The target is a GrpB family protein from Actinomycetes, and the binder is a 63-residue miniprotein made of three helices. Structures and binding effects alike are computed, not measured: plausible, but still only predictions.

Target sequence: MGVGAFTVRQNAVVRAEWSEAQLGLVKGSVRVLESQPGWPKVFEQLASALRPALGDLAIAVEHVGSTSVPGLPAKPIVDIAIGLAADTQLVDVIAALAPLGYEFRGDKHQDGGWLFVFSTRPLYRVAHVHAVRYGDRQWRAYLRFRDRLRADPAAHRAYARLKRQLAAQHADNRQAYTSAKNSLIAELLSDA

Starting binder sequence: MNDDDEDDIKLAELIEEAVEELSKYFPGGEDIIVAYEALLDDFDDDNEVLNKRFKKFVKKYSK

Predicted complex (target, then binder):
Amino acid sequence: MGVGAFTVRQNAVVRAEWSEAQLGLVKGSVRVLESQPGWPKVFEQLASALRPALGDLAIAVEHVGSTSVPGLPAKPIVDIAIGLAADTQLVDVIAALAPLGYEFRGDKHQDGGWLFVFSTRPLYRVAHVHAVRYGDRQWRAYLRFRDRLRADPAAHRAYARLKRQLAAQHADNRQAYTSAKNSLIAELLSDA
Amino acid sequence: MNDDDEDDIKLAELIEEAVEELSKYFPGGEDIIVAYEALLDDFDDDNEVLNKRFKKFVKKYSK
């Protein structure tokens, strides 16, 4: 079974049109969707592949970010936190995740976490993996942020309102830029 | 061209205003930083202007 075999099987088994219609974001576009009940289901499908591939490299795999909070509008990209065992090396995580189609993108914000990206096809991101040491400050912050939004209706409503406002204002300011990219997406889809 | 930079600065300022409002609900500075990062990722994950503003916010906010 080659490096891309899981990714091909994932697309075939997971219903590729569901992934492409519900999840996935072309780079540079702004799309904040209302909450989709399918987001936790996609997380579980992705996690079911991640956990055996990581084995003892990771202590936990958690759904985090906005798609993990019922009712919260979100970019259609599933965020996954991986809690690494204390002595896990980057090279081993890269080797474990590459056959699943995850690409390492570095420590983007220089905050100590390792970012991996999963795409179903070029330019169509579906998931972000944040690999951090289990129990460290960053791991705890991901969970507290999620848990607070799940538990506190006032925090949930405030965050949702601000996200919708930001998405609307950003879309207005970037209309010309996204128009060309939307035309490219339509062209790619019409070749089917 | 500076038009793209100006739009990105406006977006960063809107995000910062939103995060300041959210600080009423998230008592730890780390939680607010996660919220800011999550909002950044909604708009452009390789934007140099936004990343620079984020780093400044982290320094200022964590003090």

In the modelled complex, the binder lies mostly against the target's helices. Binder helix 1 runs past target residues L162, L166, Q169 and Y177, with Y25 near its end, tucked among A154, A155 and A158. The loop residue F26 meets target F145, R148 and L149. Helix 2 brings acids to a basic patch, with E30 facing target R137 and D31 facing R144, while V34 and A35 rest on F145. The next loop places F43 against target V30, L166, A167 and H170, and its acids near K27 and R125. Helix 3 contributes less, mainly F54 against H109. Throughout, the binder is rich in acids and the surface it meets is rich in arginine and lysine.

Each round below changes the current lead, which at first is this starting design.

## Round 1: L22->R + Y25->R + F43->S

Two mutations fall in helix 1 and one in the loop after helix 2. L22 sits against target Y159 and L162. Y25 nestles among three target alanines, and its backbone hydrogen-bonds to R148. F43 fills a spot lined by V30, L166, A167 and H170.

Verdict for this variant: strongly destabilizing for binding, as predicted. The lead is unchanged. The model can't place the new side chains reliably, so there are no new contacts to read. A likely reason is that two positive charges replace greasy or aromatic groups on a surface already rich in arginine.

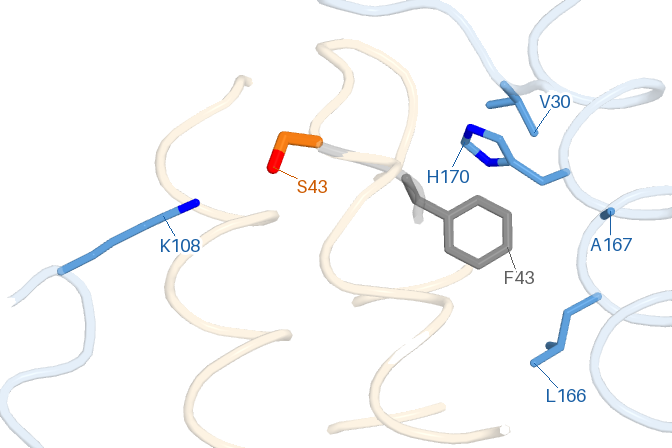
F43->S laid onto the earlier design's pose, with the old side chain gray, the new one orange and target residues including V30, L166, A167 and H170 blue. Only one of the repeated predictions is pictured each time, with dashes for its possible hydrogen bonds; the text goes by what most predictions agree on, which may be fewer bonds.

## Round 2: D8->E + L22->F

Both positions are in helix 1. D8 forms a salt bridge with target R174, and L22 again starts out against Y159 and L162.

Under this pair, interaction with the target is predicted to be disfavoured, so the lead stays. F22 actually meets more of the target, reaching F145, L149, A155, A158 and Y159. But E8 loses its steady contact with R174, and neighbouring E21 no longer touches L162. The lost charge pairing may matter, though the two mutations can't be separated.

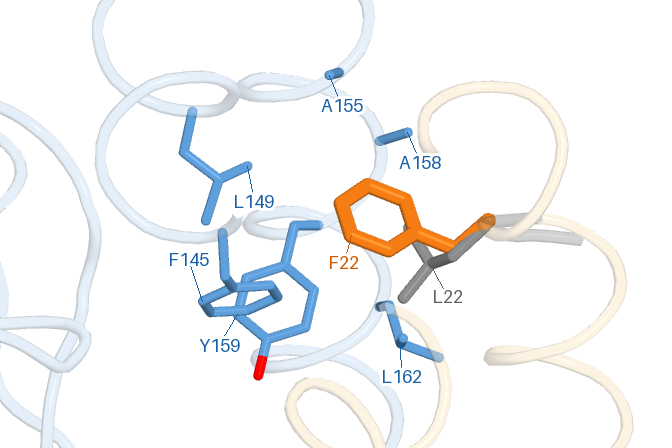
L22->F beside target residues F145, L149, A155, A158, Y159 and L162.

## Round 3: F26->L + L40->V + F43->V

F26, in the loop after helix 1, lies on target F145, R148 and L149. L40, in helix 2, only grazes H109. F43 occupies its site by V30, L166, A167 and H170.

Tried together, these make binding drop, per model, and the lead is kept. L26 no longer reaches L149, V40 touches nothing steadily, and V43 keeps only faint contact with S29 and V30. The backbone hydrogen bond from Y25 to R148 goes too. The probable cause is lost bulk: all three new side chains are smaller.

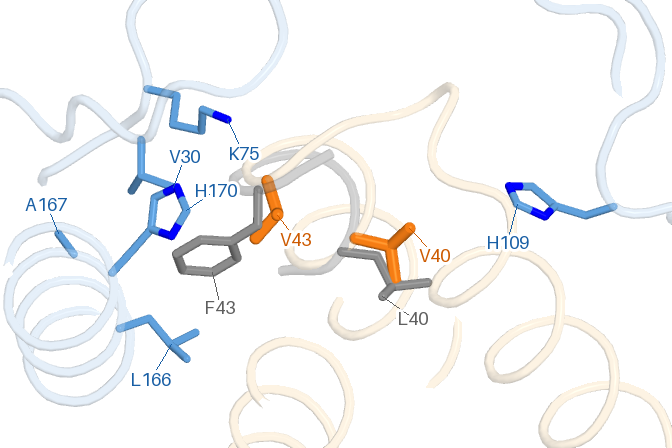
F43->V and L40->V, with target residues including V30, H109, L166 and H170.

## Round 4: E16->D + E21->A + F54->Y

E16, in helix 1, has no steady target contact. E21, in the same helix, pairs with target R161 and touches L162. F54, in helix 3, rests on H109.

It is through these three mutations that the binder is modified, and its predicted affinity holds about steady. They are not carried forward. A21 loses both contacts, D16 still touches nothing, and Y54 stays on H109, as one aromatic ring replaces another. The E21 salt bridge may therefore add little, unless another change offsets its loss.

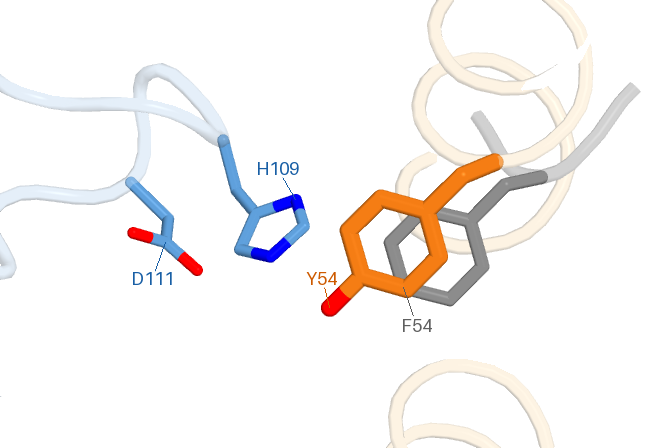
F54->Y near target residues H109 and D111.

## Round 5: L14->Y + Y25->L + F54->A

L14, in helix 1, lies on target Q169. Y25 sits among A154, A155 and A158, with its backbone bonded to R148. F54 covers H109.

Versus the current lead, this variant is predicted to bind worse, and the lead stands. Its pose is too uncertain to say what the new residues touch. Two aromatic rings are lost from the interface, which may be part of the reason, but the contacts can't settle it.

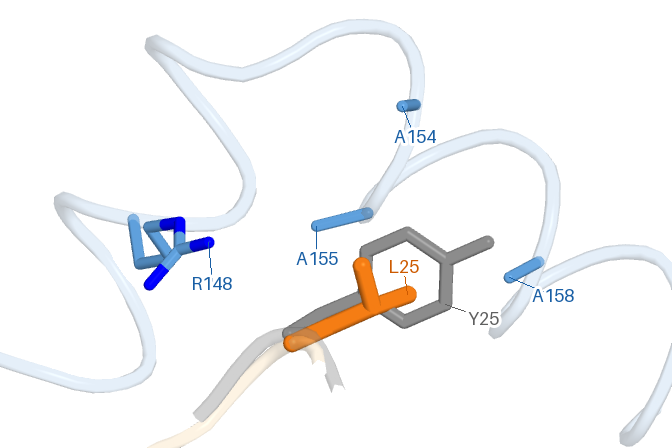
Y25->L near target residues R148, A154, A155 and A158.

## Round 6: F26->H + D42->N + D45->S

F26 covers target F145, R148 and L149. D42, at the end of helix 2, forms a salt bridge with K163. D45, in the following loop, pairs with R125, and its backbone hydrogen-bonds to K108.

Verdict for this variant: destabilizing for binding by a wide margin, in the model's estimate. The lead remains. Again no trustworthy placement emerges. Two negative charges facing basic target residues are gone, a plausible source of the loss, although F26->H may contribute as well.

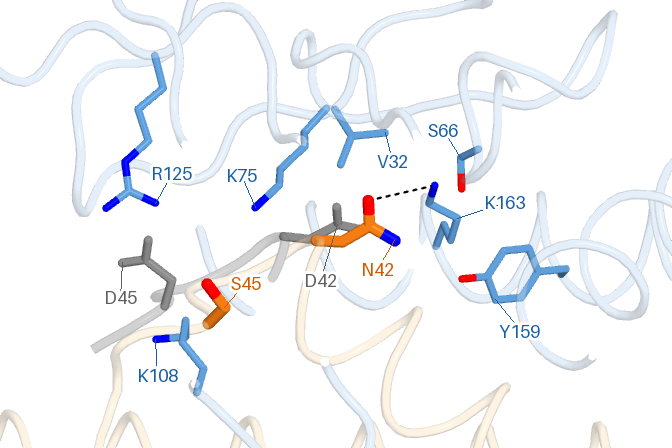
D42->N and D45->S, with target residues including K108, R125, Y159 and K163.

## Round 7: E21->D + E37->G + L39->M

E21 pairs with target R161 and touches L162. E37, in helix 2, lies on H109, with the like charge of D111 close by. L39, also in helix 2, sits on Y159.

Under this variant, interaction with the target is expected to be disfavoured, and the lead doesn't change. M39 gains contacts with K163 and L166 and a backbone hydrogen bond to Y159, but D21 and G37 touch nothing steadily. L14 and I15 also lose their contacts with Q169 and L166. Glycine makes a helix more flexible, which may be part of the cost.

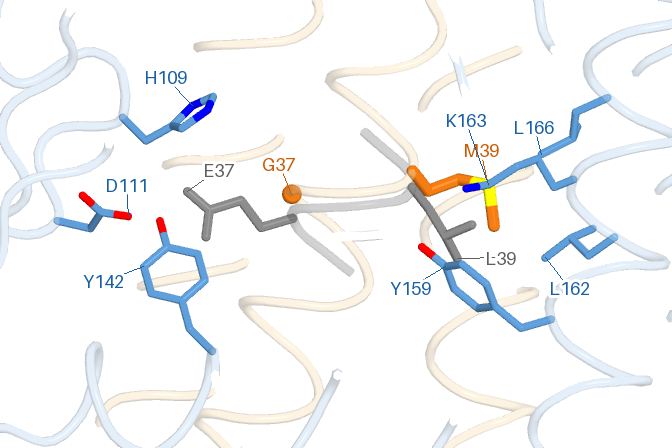
L39->M and E37->G, with target residues including H109, Y142, Y159, K163 and L166.

## Round 8: L14->R + D45->E + K55->R

L14 lies on target Q169. D45 pairs with R125 and also meets K108, partly through its backbone. K55, in helix 3, just brushes Q110.

Tried as a set, these make binding rise, per model, and all three carry forward into a new lead. The contacts don't explain why. R14 still lies on Q169, E45 keeps the backbone hydrogen bond to K108 but shows no salt bridge with R125 here, and R55 has no steady contact.

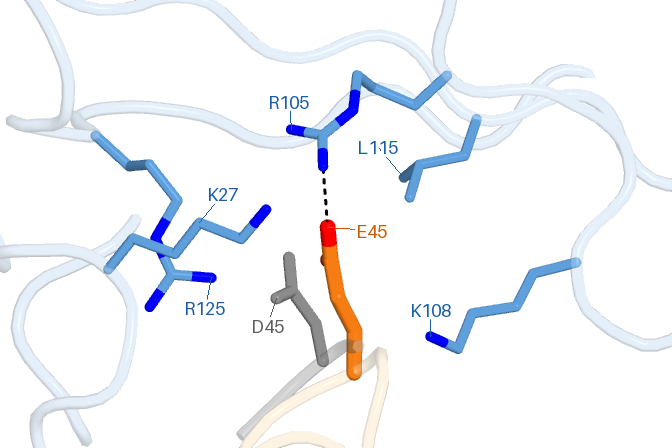
D45->E, with target residues K27, R105, K108, L115 and R125.

## Round 9: E30->D + F54->Y

E30, at the start of helix 2, touches target R137 in the current lead, but the salt bridge seen in the starting design is absent. F54 rests on H109.

It is through these two mutations that the binder is modified, and its predicted affinity rises. Both are kept in the new lead. D30 now touches R137 and forms a salt bridge with it, Y54 stays on H109, and E37 gains contact with Y142. The restored charge pairing is a reasonable explanation, though not an isolated one.

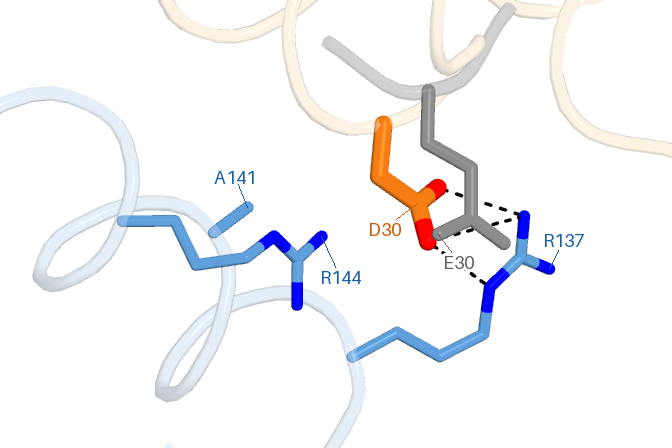
E30->D near target residues R137, A141 and R144.

## Round 10: D7->E + A35->V + A38->M

D7, in helix 1, has no steady target contact. A35 and A38, both in helix 2, rest on target F145.

Versus the current lead, this variant is predicted to bind better, so it becomes the lead with all three mutations. V35 stays on F145, M38 touches both F145 and Y142, and E7 comes just within reach of N173. Larger nonpolar side chains beside aromatic residues probably help, but the share of each mutation is unknown.

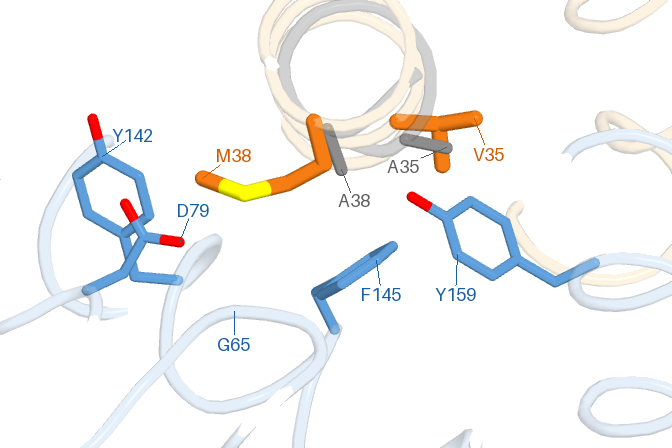
A38->M and A35->V, with target residues including Y142, F145 and Y159.

## Round 11: E7->H + F43->E + V58->K

E7 only skims target N173. F43 lies against V30, L166 and H170. V58, in helix 3, is marginally in contact with H109 and D111.

Verdict for this variant: close to neutral for binding, as modelled. The lead is retained. H7 settles on N173, E43 swaps its packing for a hydrogen bond to H170, and K58 hydrogen-bonds to the backbone of H109. New polar contacts may offset the lost ring at 43.

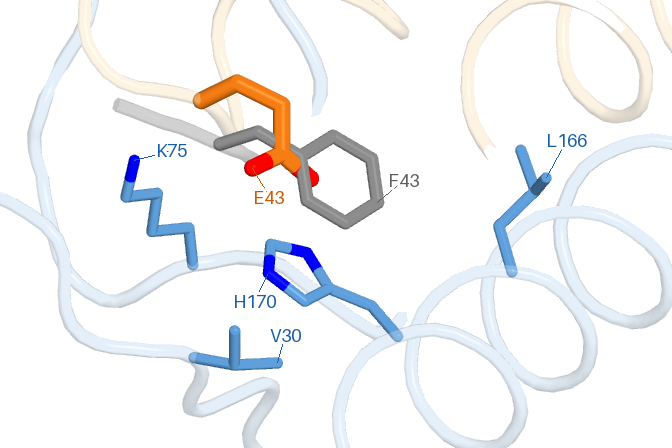
F43->E near target residues V30, K75, L166 and H170.

## Round 12: I15->F + M38->A + E45->D

I15, in helix 1, sits on target L166. M38 covers Y142 and F145. E45 forms salt bridges with R105 and R125 in the current lead.

Under this variant, interaction with the target is predicted to be strongly disfavoured, and the lead holds. F15 still meets L166, A38 keeps F145 but loses Y142, and D45 keeps R125 but loses R105. Less nonpolar contact at 38 and one fewer charge pairing at 45 could both contribute.

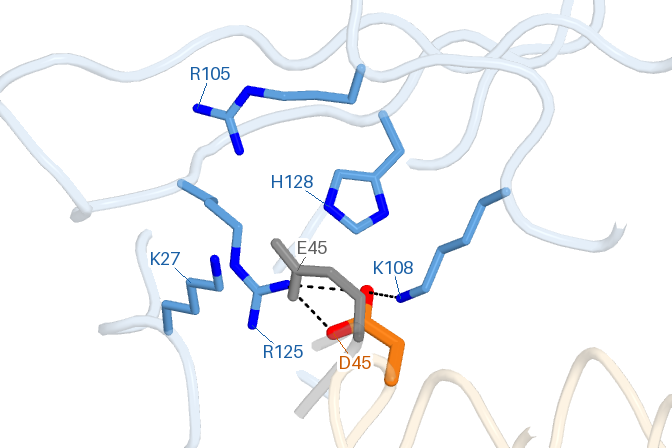
E45->D, with target residues K27, R105, K108, R125 and H128.

## Round 13: N2->S + N47->S

N2 lies near the start of helix 1 and N47 in the loop before helix 3. Neither has a steady target contact.

Tried together, they leave binding roughly steady, per model, and the lead is left as it was. Both serines also stay clear of the target. A few loop contacts rearrange, with D44 gaining a salt bridge to R125 as E45 loses its own. Swapping one small polar residue for another away from the interface would be expected to matter little.

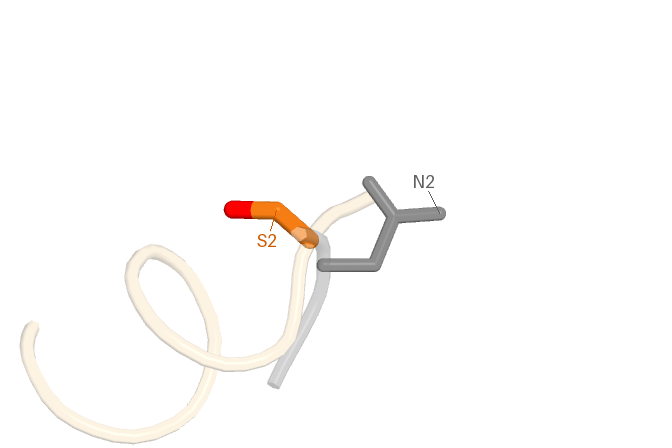
N2->S, with no target residue close enough to be drawn.

## Round 14: A18->M + L39->I + R55->P

A18, in helix 1, touches target L162. L39 lies on Y159 and L166. R55, in helix 3, rests on Q110.

It is through these three mutations that the binder is modified, and its predicted affinity falls sharply. The lead is unaffected. The binder shifts on the target: M18 adds L166, but I39 loses it, P55 touches nothing steadily, and E37 loses its hydrogen bond to Y142. Proline fits poorly inside a helix, so R55->P is one suspect among three.

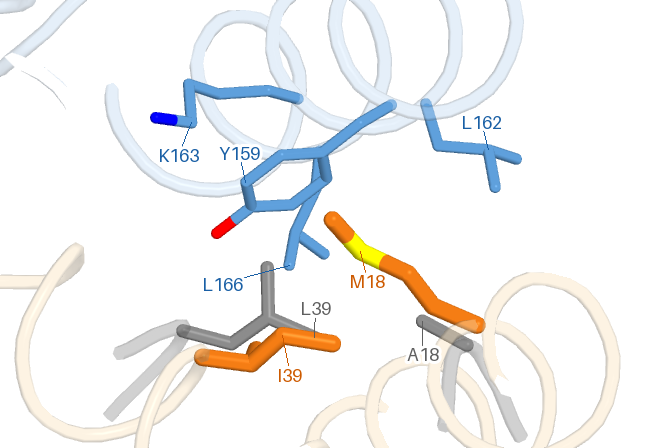
A18->M and L39->I near target residues Y159, L162, K163 and L166.

## Round 15: D30->T + L40->T

D30 touches target R137 and forms a salt bridge with it. L40 has no steady contact in the current lead.

Versus the current lead, this pair is predicted to bind worse, and it is set aside. T30 still touches R137, and A141 too, but an uncharged side chain can't form the salt bridge. That loss is the likeliest reason, though L40->T may also play a part.

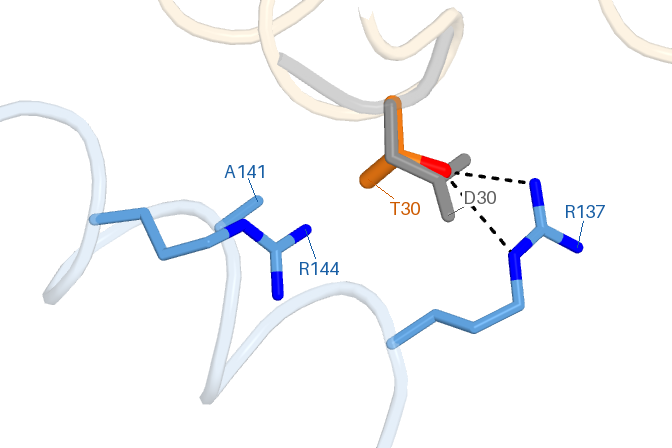
D30->T near target residues R137, A141 and R144.

## Round 16: I15->V + D31->N + D44->Q

I15 sits on target L166. D31, in helix 2, forms salt bridges with R144 and R148. D44, in the loop, lies on G28.

Verdict for this variant: destabilizing for binding, by prediction. The lead stays put. V15 remains on L166, N31 touches R144 without a salt bridge, and Q44 has only a marginal contact with K108. Removing two negative charges near a basic surface probably hurts, with D31 having the clearest contacts to lose.

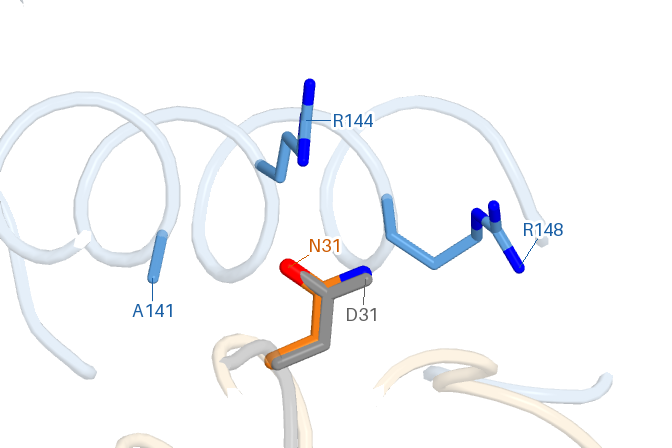
D31->N near target residues A141, R144 and R148.

## Round 17: R14->L + V34->A + M38->G

R14 lies on target Q169. V34, in helix 2, touches A141, Y142 and F145. M38 covers Y142 and F145.

Under this variant, interaction with the target is expected to be disfavoured, and the lead survives. L14 still meets Q169, A34 keeps only F145, and G38 has just a backbone hydrogen bond to Y159. The loss of nonpolar bulk around Y142 and F145 is the probable reason.

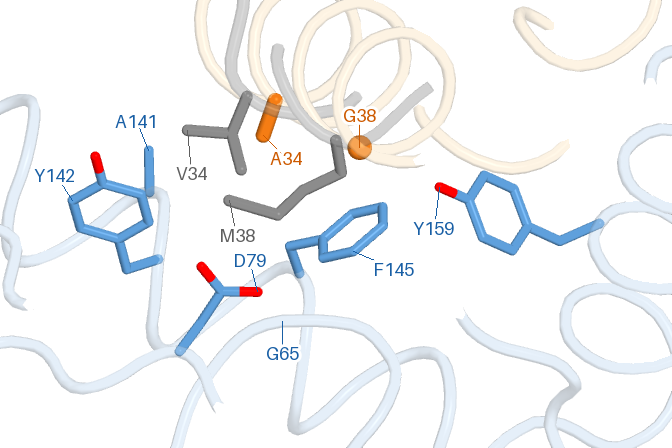
M38->G and V34->A, with target residues including A141, Y142, F145 and Y159.

## The design that comes out on top

The overall best is the lead from round 10, which is predicted to bind far better than the starting design. It carries D7->E, L14->R, E30->D, A35->V, A38->M, D45->E, F54->Y and K55->R.

Final binder sequence: MNDDDEEDIKLAERIEEAVEELSKYFPGGDDIIVVYEMLLDDFDEDNEVLNKRYRKFVKKYSK

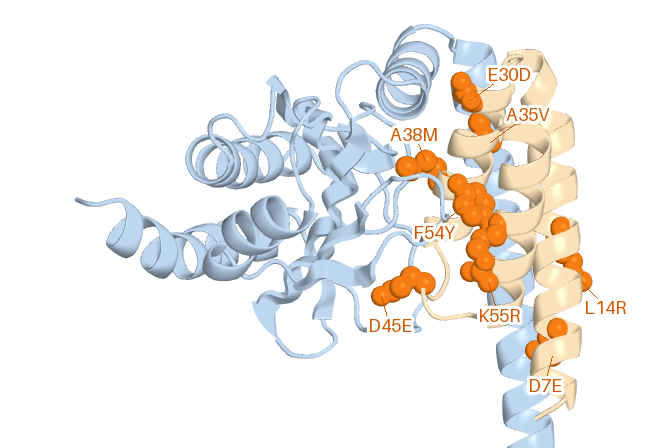
The whole final complex, target pale blue and binder pale orange, with the side chains that differ from the start shown as orange spheres.

## What this target wants from a binder

The predictions favor a nonpolar core flanked by acids. In helix 1, I15, A18, L22 and Y25 line the target's helices, and every replacement tried there came in a losing set, even when it added contacts. F26 looks similar, since both leucine and histidine lost in company. In helix 2, valine at 34 and 35 and methionine at 38 suit target Y142 and F145, while shrinking 34 or 38 is best avoided. Leucine at 39 also looks worth keeping.

Acids belong opposite the basic residues: 30 for R137, 31 for R144 and R148, 42 for K163, and 45 for R105 and R125. Neutral replacements at these positions all came in losing sets. The acid at 21 seems less critical, since alanine there came in a set that held even.

Some positions are more forgiving. An aromatic at 54 suits H109, whether phenylalanine or tyrosine. Phenylalanine at 43 fills its site well, yet glutamate came in a set that held even. Positions 2 and 47 seem free to vary. Proline at 55 is a risk.

Most of these mutations were tested in groups, so each lesson is a lead to test singly, not a settled rule.